# Reading an antibody interface on a helix-turn-helix protein

The starting design is an antibody Fv that sits across a helical patch and the neighboring loops of its target, a DNA binding HTH domain-containing protein from Acinetobacter.

Target sequence: MNTKVNLPIYTEQQVKAIVRSIIESKDSNIYNEVVQVFEKPLIEELLIQERGNQTRVALRLGLNRGTLRKKLYTHGILNEGNV

Starting design: VH: EVQLVESGGGLVQPGGSLRLSCAASGFTLSDRTMNWVRQAPGKGLEWVGEIGDKMNNNHTHYAESVKGRFTISRDDSKNSLYLQMNSLKTEDTAVYYCAVESFIKKGDGTSALSLDPWGQGTTVTVSS VL: DIVMTQTPLSLSVTPGQPASISCKSSQSLIDVIGDDGLNWVLQKPGQSPQRLIYEASNRFSGVPDRFSGSGSGTDFTLKISRVEAEDVGVYYCMQLLDRPTFGQGTKLEIK

Structure prediction before any mutation:
Amino acid sequence: MNTKVNLPIYTEQQVKAIVRSIIESKDSNIYNEVVQVFEKPLIEELLIQERGNQTRVALRLGLNRGTLRKKLYTHGILNEGNV
Amino acid sequence: EVQLVESGGGLVQPGGSLRLSCAASGFTLSDRTMNWVRQAPGKGLEWVGEIGDKMNNNHTHYAESVKGRFTISRDDSKNSLYLQMNSLKTEDTAVYYCAVESFIKKGDGTSALSLDPWGQGTTVTVSS
Amino acid sequence: DIVMTQTPLSLSVTPGQPASISCKSSQSLIDVIGDDGLNWVLQKPGQSPQRLIYEASNRFSGVPDRFSGSGSGTDFTLKISRVEAEDVGVYYCMQLLDRPTFGQGTKLEIK
Repeated sequence: MNTKVNLPIYTEQQVKAIVRSIIESKDSNIYNEVVQVFEKPLIEELLIQERGNQTRVALRLGLNRGTLRKKLYTHGILNEGNV
Repeated sequence: EVQLVESGGGLVQPGGSLRLSCAASGFTLSDRTMNWVRQAPGKGLEWVGEIGDKMNNNHTHYAESVKGRFTISRDDSKNSLYLQMNSLKTEDTAVYYCAVESFIKKGDGTSALSLDPWGQGTTVTVSS
Repeated sequence: DIVMTQTPLSLSVTPGQPASISCKSSQSLIDVIGDDGLNWVLQKPGQSPQRLIYEASNRFSGVPDRFSGSGSGTDFTLKISRVEAEDVGVYYCMQLLDRPTFGQGTKLEIK
């Protein structure tokens, strides 16, 4: 049986403080900025855990392949190389 | 500019093998997901398979109709994509295109997905 | 696989008249951001496919404004407001929500 690690759980107040900071620093596109703060590290951590297997990452996130691909590009995790 | 050129098509008998090439210029091919798409004479477009970028460990995926018979690979030193076709059948007769997965930056900070550019195609004829 | 169904499969249009092509998908193409993974491509006679529309309604650079795309979810339409001789070819809808799949194609001819 595995040994469960009890990870720290951020309180609602800690999350609200992060969100408030984003809102105060941006005049527009706030929804996307909030999504980027949390979504990028989520995707990066899953890529590490799945050792780069994007099919597995998409499955775990509940995303279609194309959707994950677009998010990788949006977050700068993937680029189109030098042209 | 980005450009793709397919080659290696020809006439082959059923059960035979053929290797197609797609040479890329203007971008590093291993940084992109690449696709093979084919078009039988007088028919529509049919996706054949893909090879993921280097970040995706070059994972390949295939249409069911070619799985087990076709293999997609690339050679970074030649900036080239390959399609190895084995156990060819008459229904594999088609023009074969390579096409690049590409991204479009949008004004709202999100991205769109496209297949662009496409190569000119190379013709494979499987006939007795 | 996501099945794409085009109607009509063939269309003959008098120059200067409008044309309309329908594309239906077997499942919704809307991603979690709310954008449709639907592209349109044109294959002119003797040529490889070329891009027209991304995300259902957005023209690529260089595509004339007589081309417009509409629809969302499972039902999409490509319209040409005034067909010209250069528009002859086969039009495909293509979804990129998942691994690419194509409609059967609609052949546009001038009568």

All structures and outcomes here are computed predictions, not measurements. Residues are numbered sequentially along each chain, without an antibody numbering scheme.

Acidic side chains meet the target's basic helix: heavy-chain E50, D53 and E101 engage target R65 and R69, while light-chain D31 and E55 pair with target K70. CDR-H3 lies along this helix and reaches target Y73, T74 and the loop around E80. CDR-H2 covers target R51 to Q54. Each design is compared with the reference, the best design so far, which at first is the starting design.

## CDR-H3 and CDR-H2 at the target surface

The first design carries heavy-chain S111H. The serine rests against target Y73 and hydrogen bonds to T74 through both backbone and side chain. Judged against the reference, the edit confers diminished predicted binding. The variant has no reliable pose, so contacts cannot explain the loss, though the larger ring may fit poorly in the loop as it stands.

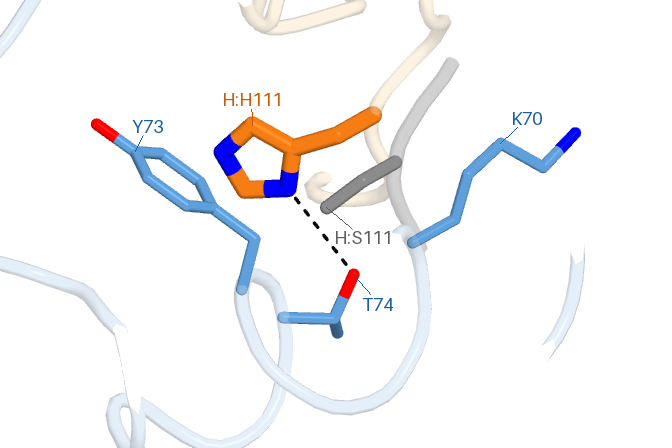
Heavy-chain S111H near target K70, Y73 and T74, with the old side chain gray, the new one orange and target residues blue. In every panel, a dashed line is a polar contact in that particular model; some don't hold up in repeat predictions, and the text doesn't count them.

Heavy-chain D108T changes a CDR-H3 aspartate that only grazes target N29 and N32. Against the target, this variant is predicted to perform worse than the reference. Its placement is uncertain, and such faint original contacts do not account for the result. The aspartate may help shape the loop.

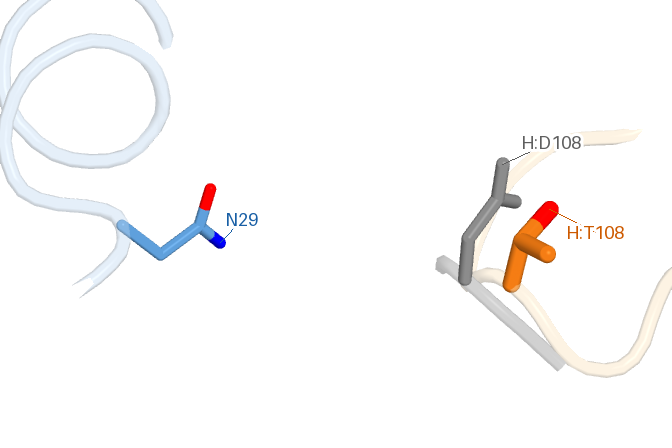
Heavy-chain D108T beside target N29.

In CDR-H2, heavy-chain N56Y replaces an asparagine that lies against target Q54 and hydrogen bonds to its backbone. With tyrosine installed, the antibody is expected to be an inferior binder. No dependable pose emerges. A bulky ring plausibly cannot reproduce the close approach of a small amide to the target backbone.

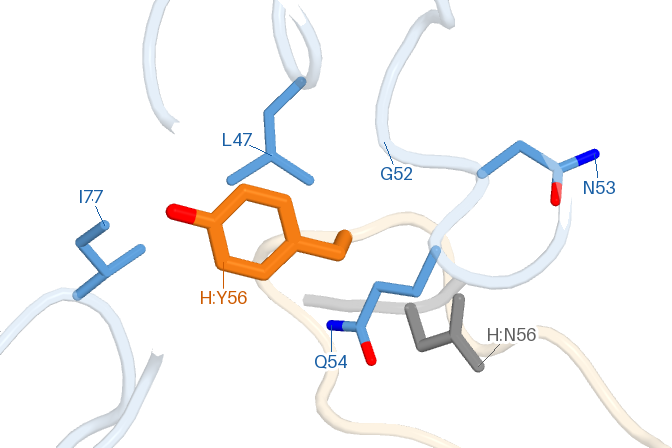
Heavy-chain N56Y with target L47, G52, N53, Q54 and I77.

Heavy-chain S111E returns to the serine that contacts target Y73 and T74. Compared with the reference, the edit confers greatly diminished predicted binding. The complex cannot be placed with confidence. One possible reason is that glutamate brings a charge that is costly to shield from water and cannot donate a side-chain hydrogen bond as serine can.

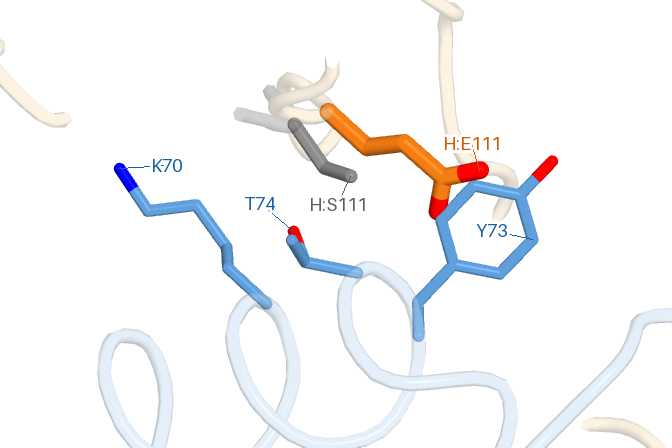
Heavy-chain S111E, laid onto the earlier design's pose, near target K70, Y73 and T74.

## Around the basic helix

Light-chain I33D alters a CDR-L1 isoleucine that makes only glancing contact with target K71. This variant is predicted to perform better than the reference. The aspartate forms a salt bridge with K71, and giving that lysine an oppositely charged partner is the likely source of the gain. The edit is carried forward in the new reference.

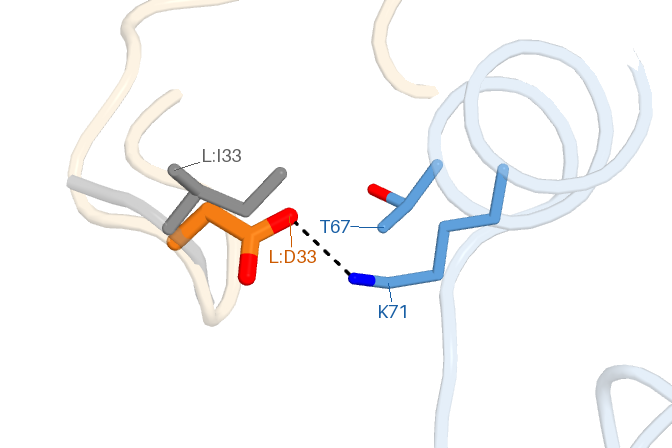
Light-chain I33D near target T67 and K71.

Heavy-chain G109L adds a side chain where a CDR-H3 glycine just brushes target T74. With leucine in place, the antibody is modelled as an inferior binder. The leucine reaches target Q36, while heavy-chain S111 loses its backbone hydrogen bond to target T74 and gains a bond to the backbone of target K70. This suggests a shift in the loop that costs more than the added packing returns.

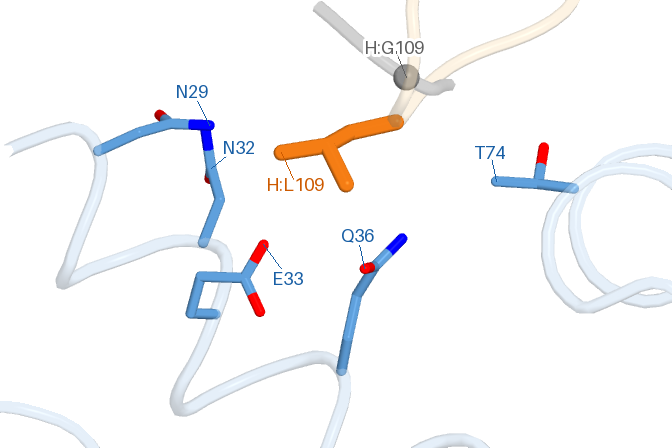
Heavy-chain G109L with target N29, N32, E33, Q36 and T74.

Heavy-chain L113T replaces a CDR-H3 leucine nestled against target G66, R69 and K70. Relative to the reference, the edit confers weaker predicted binding. Threonine hardly reaches G66 and K70, and heavy-chain E101 loses its salt bridge to target R65. The shorter, more polar side chain probably underfills the space over the target's glycine.

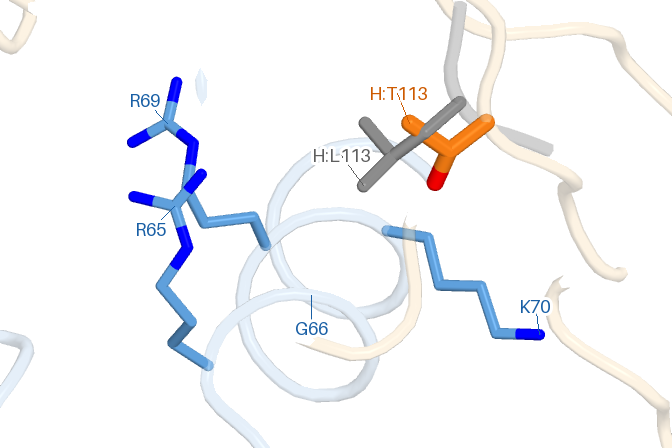
Heavy-chain L113T facing target R65, G66, R69 and K70.

Heavy-chain L113F puts an aromatic ring in place of that same leucine on the helix. Against the target, this variant is predicted to perform far worse than the reference. It yields no trustworthy pose. Together with the threonine result, this suggests that shape matters as well as hydrophobicity: leucine may fill a space that a rigid ring overcrowds. The leucine stays.

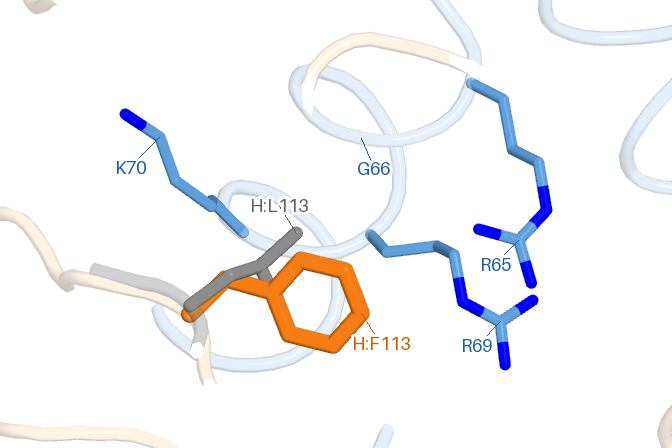
Heavy-chain L113F facing target R65, G66, R69 and K70.

## The heavy chain at target Q54 and Y73

Heavy-chain N56Q lengthens the amide that touches target Q54 and bonds to its backbone. With glutamine installed, the antibody is expected to be a roughly equivalent binder. Packing against Q54 persists without the hydrogen bond. Heavy-chain R32 and N57 also lose their bonds to the target backbone, and heavy-chain H59 leaves target N53. The contacts do not explain why these losses cost so little, but the site seems to accept a flexible amide more readily than tyrosine. The reference keeps asparagine.

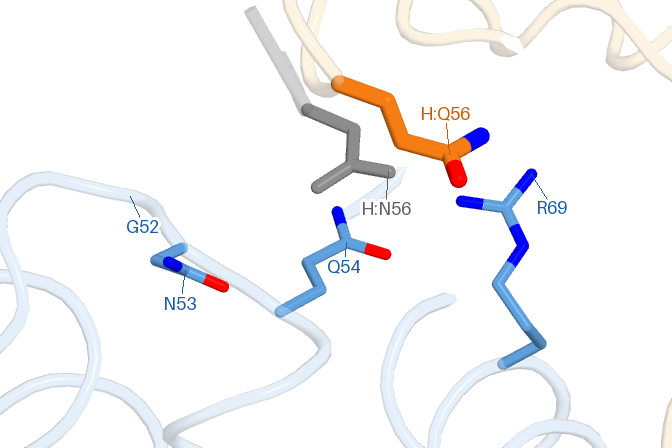
Heavy-chain N56Q with target G52, N53, Q54 and R69.

Heavy-chain F103P replaces a CDR-H3 phenylalanine that spreads over target R69, K70, Y73 and L78. Judged against the reference, the edit confers improved predicted binding. Proline sits against target Y73, E80 and V83, and its neighbors adjust. Heavy-chain K105 gains a salt bridge to target E80 as heavy-chain R32 loses its own. Heavy-chain D53 bonds to target Q54 and heavy-chain T110 meets target T74, while heavy-chain F27 leaves target V83.

Proline restricts the backbone, so it may favor a loop shape that fits the target better overall despite the loss of the aromatic ring. This design becomes the reference.

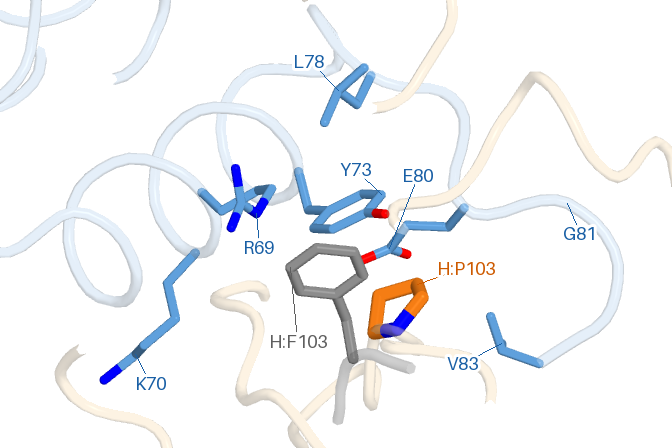
Heavy-chain F103P among target R69, K70, Y73, L78, E80 and V83.

Heavy-chain S111H is now made in this background, where the serine touches target Y73, bonds through its backbone to T74 and also hydrogen bonds to E80. The variant is predicted to perform better than the reference. Histidine keeps those contacts and adds packing and a side-chain hydrogen bond at T74. Heavy-chain D31 gains a bond to target N79, although heavy-chain T110 leaves T74 and light-chain D35 loses a salt bridge to target K70.

The same edit is unfavorable in the starting design, so its value depends on context. The proline in the same loop plausibly makes room for the ring, but light-chain I33D is also present and no design separates their influence. The histidine joins the reference.

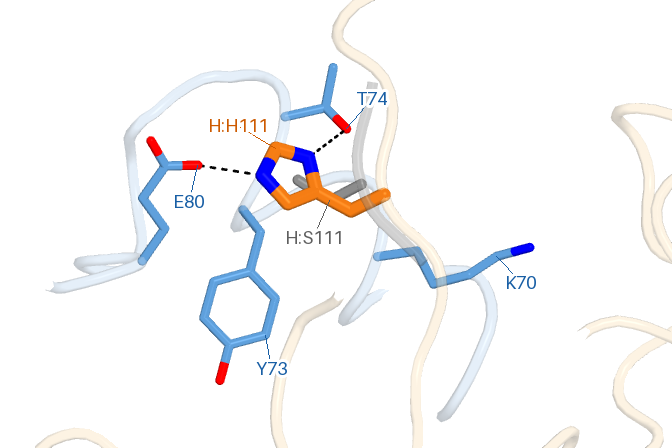
Heavy-chain S111H near target K70, Y73, T74 and E80.

## The heavy chain against the target's loops

Heavy-chain H59T changes a CDR-H2 histidine that leans on target N53. With threonine in place, the antibody is modelled as an about equivalent binder. The new residue makes no consistent contact with the target, which suggests that the histidine's packing contributes little. The reference is unchanged.

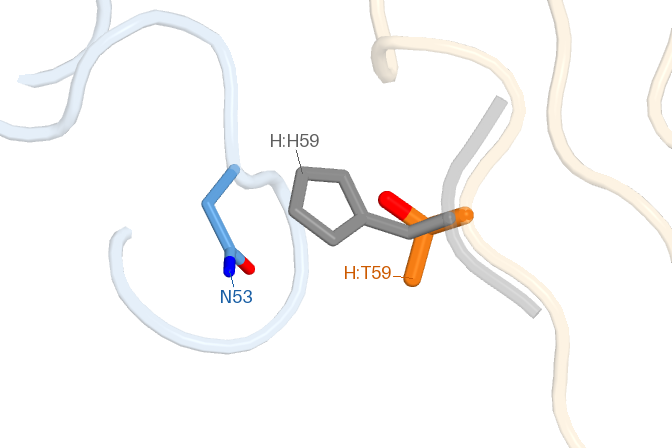
Heavy-chain H59T beside target N53.

In CDR-H1, heavy-chain R32Y replaces an arginine that hydrogen bonds to the backbone of target N79 and E80. Compared with the reference, the edit confers essentially no change in predicted binding. Tyrosine bonds to the backbone of target E80, N82 and V83 and lies against E80 and V83. Heavy-chain G26, F27 and H59 also gain contacts. Much of this involves the target's chain end, which may be too mobile to reward it. The edit is not kept.

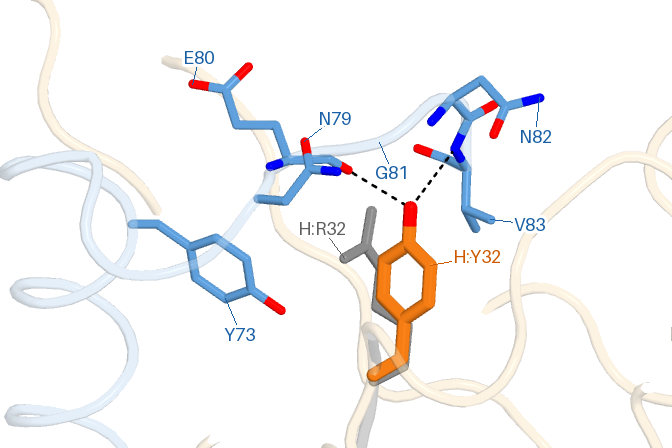
Heavy-chain R32Y with target Y73 and the stretch from N79 to V83.

Heavy-chain N57K alters a CDR-H2 asparagine bonded to the backbone of target R51. Against the target, this variant is predicted to perform on par with the reference. Lysine lies along target R51 and G52, so its packing may offset the lost hydrogen bond. Asparagine remains in the reference.

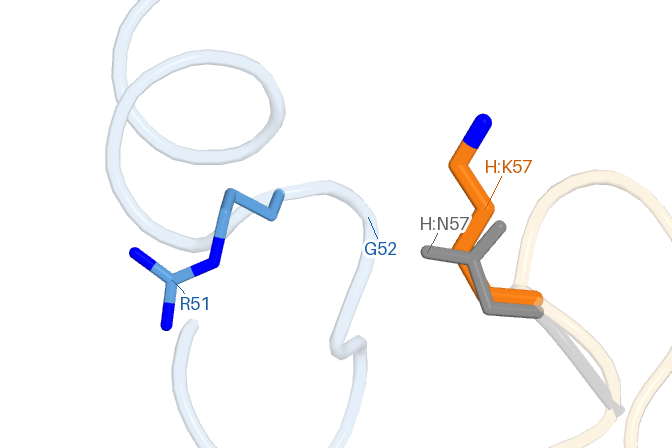
Heavy-chain N57K beside target R51 and G52.

## The light chain along the helix

Light-chain D31T replaces a CDR-L1 aspartate that touches target T67 and forms a salt bridge with K70. With threonine installed, the antibody is expected to be a comparable binder. Threonine only skims both residues, but light-chain D35 picks up a salt bridge to K70, and light-chain L97 gains a backbone hydrogen bond with target R65. Nearby acids can apparently cover for one another. The edit is not carried forward.

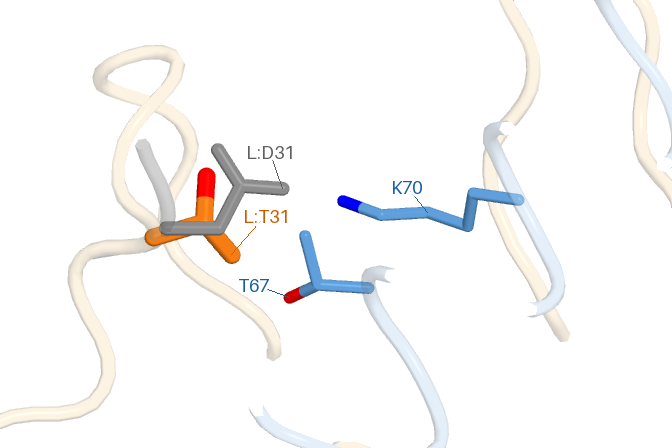
Light-chain D31T near target T67 and K70.

Light-chain R99E reverses the charge of a CDR-L3 residue in marginal contact with target R65. Judged against the reference, it confers no appreciable change in predicted binding. Glutamate likewise scarcely meets R65, while heavy-chain H61 in the framework gains contacts with target T55 and R65. The opposite charge probably helps little because it is not placed to form a salt bridge. The reference stands.

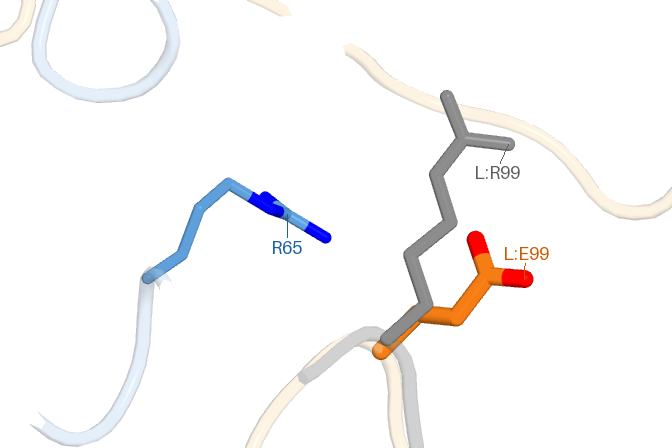
Light-chain R99E beside target R65.

## The interface as a whole

The best design combines light-chain I33D with heavy-chain F103P and S111H. It ranks far above the starting design in predicted binding, and its modelled interface is moderately confident.

Final design: VH: EVQLVESGGGLVQPGGSLRLSCAASGFTLSDRTMNWVRQAPGKGLEWVGEIGDKMNNNHTHYAESVKGRFTISRDDSKNSLYLQMNSLKTEDTAVYYCAVESPIKKGDGTHALSLDPWGQGTTVTVSS VL: DIVMTQTPLSLSVTPGQPASISCKSSQSLIDVDGDDGLNWVLQKPGQSPQRLIYEASNRFSGVPDRFSGSGSGTDFTLKISRVEAEDVGVYYCMQLLDRPTFGQGTKLEIK

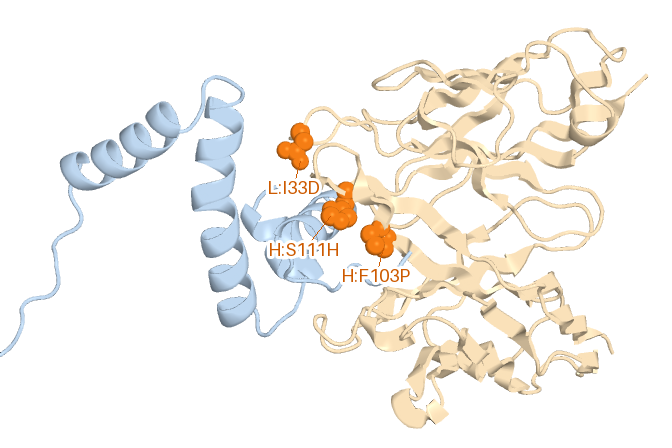
The whole final complex, with the target pale blue, the binder pale orange and side chains that differ from the start as orange spheres.

The predictions favor acidic side chains within reach of the target's basic helix. Heavy-chain E50 and light-chain D98 meet target R65, heavy-chain E101 meets target R69, light-chain D31 and E55 meet target K70, and light-chain D33 meets target K71. Supplying an unpaired lysine with a partner appears to matter more than keeping every acid around one that is already served.

In CDR-H3, they favor leucine at heavy-chain 113 over target G66, proline at heavy-chain 103 against target Y73 and E80, and histidine at heavy-chain 111 against target Y73, T74 and E80. That histidine is supported only alongside the other two retained edits. Heavy-chain D108 and G109 are preferred to the replacements tried, and heavy-chain 56 suits an amide beside target Q54. Heavy-chain 32, 57 and 59 and light-chain 31 and 99 tolerate the edits made there without a predicted gain.

The predictions argue against an aromatic ring at heavy-chain 56 or 113, a short polar residue at heavy-chain 113, a bulky one at heavy-chain 109 and an acid at heavy-chain 111. What they favor overall is well-placed negative charge around a CDR-H3 loop that fits closely along the helix.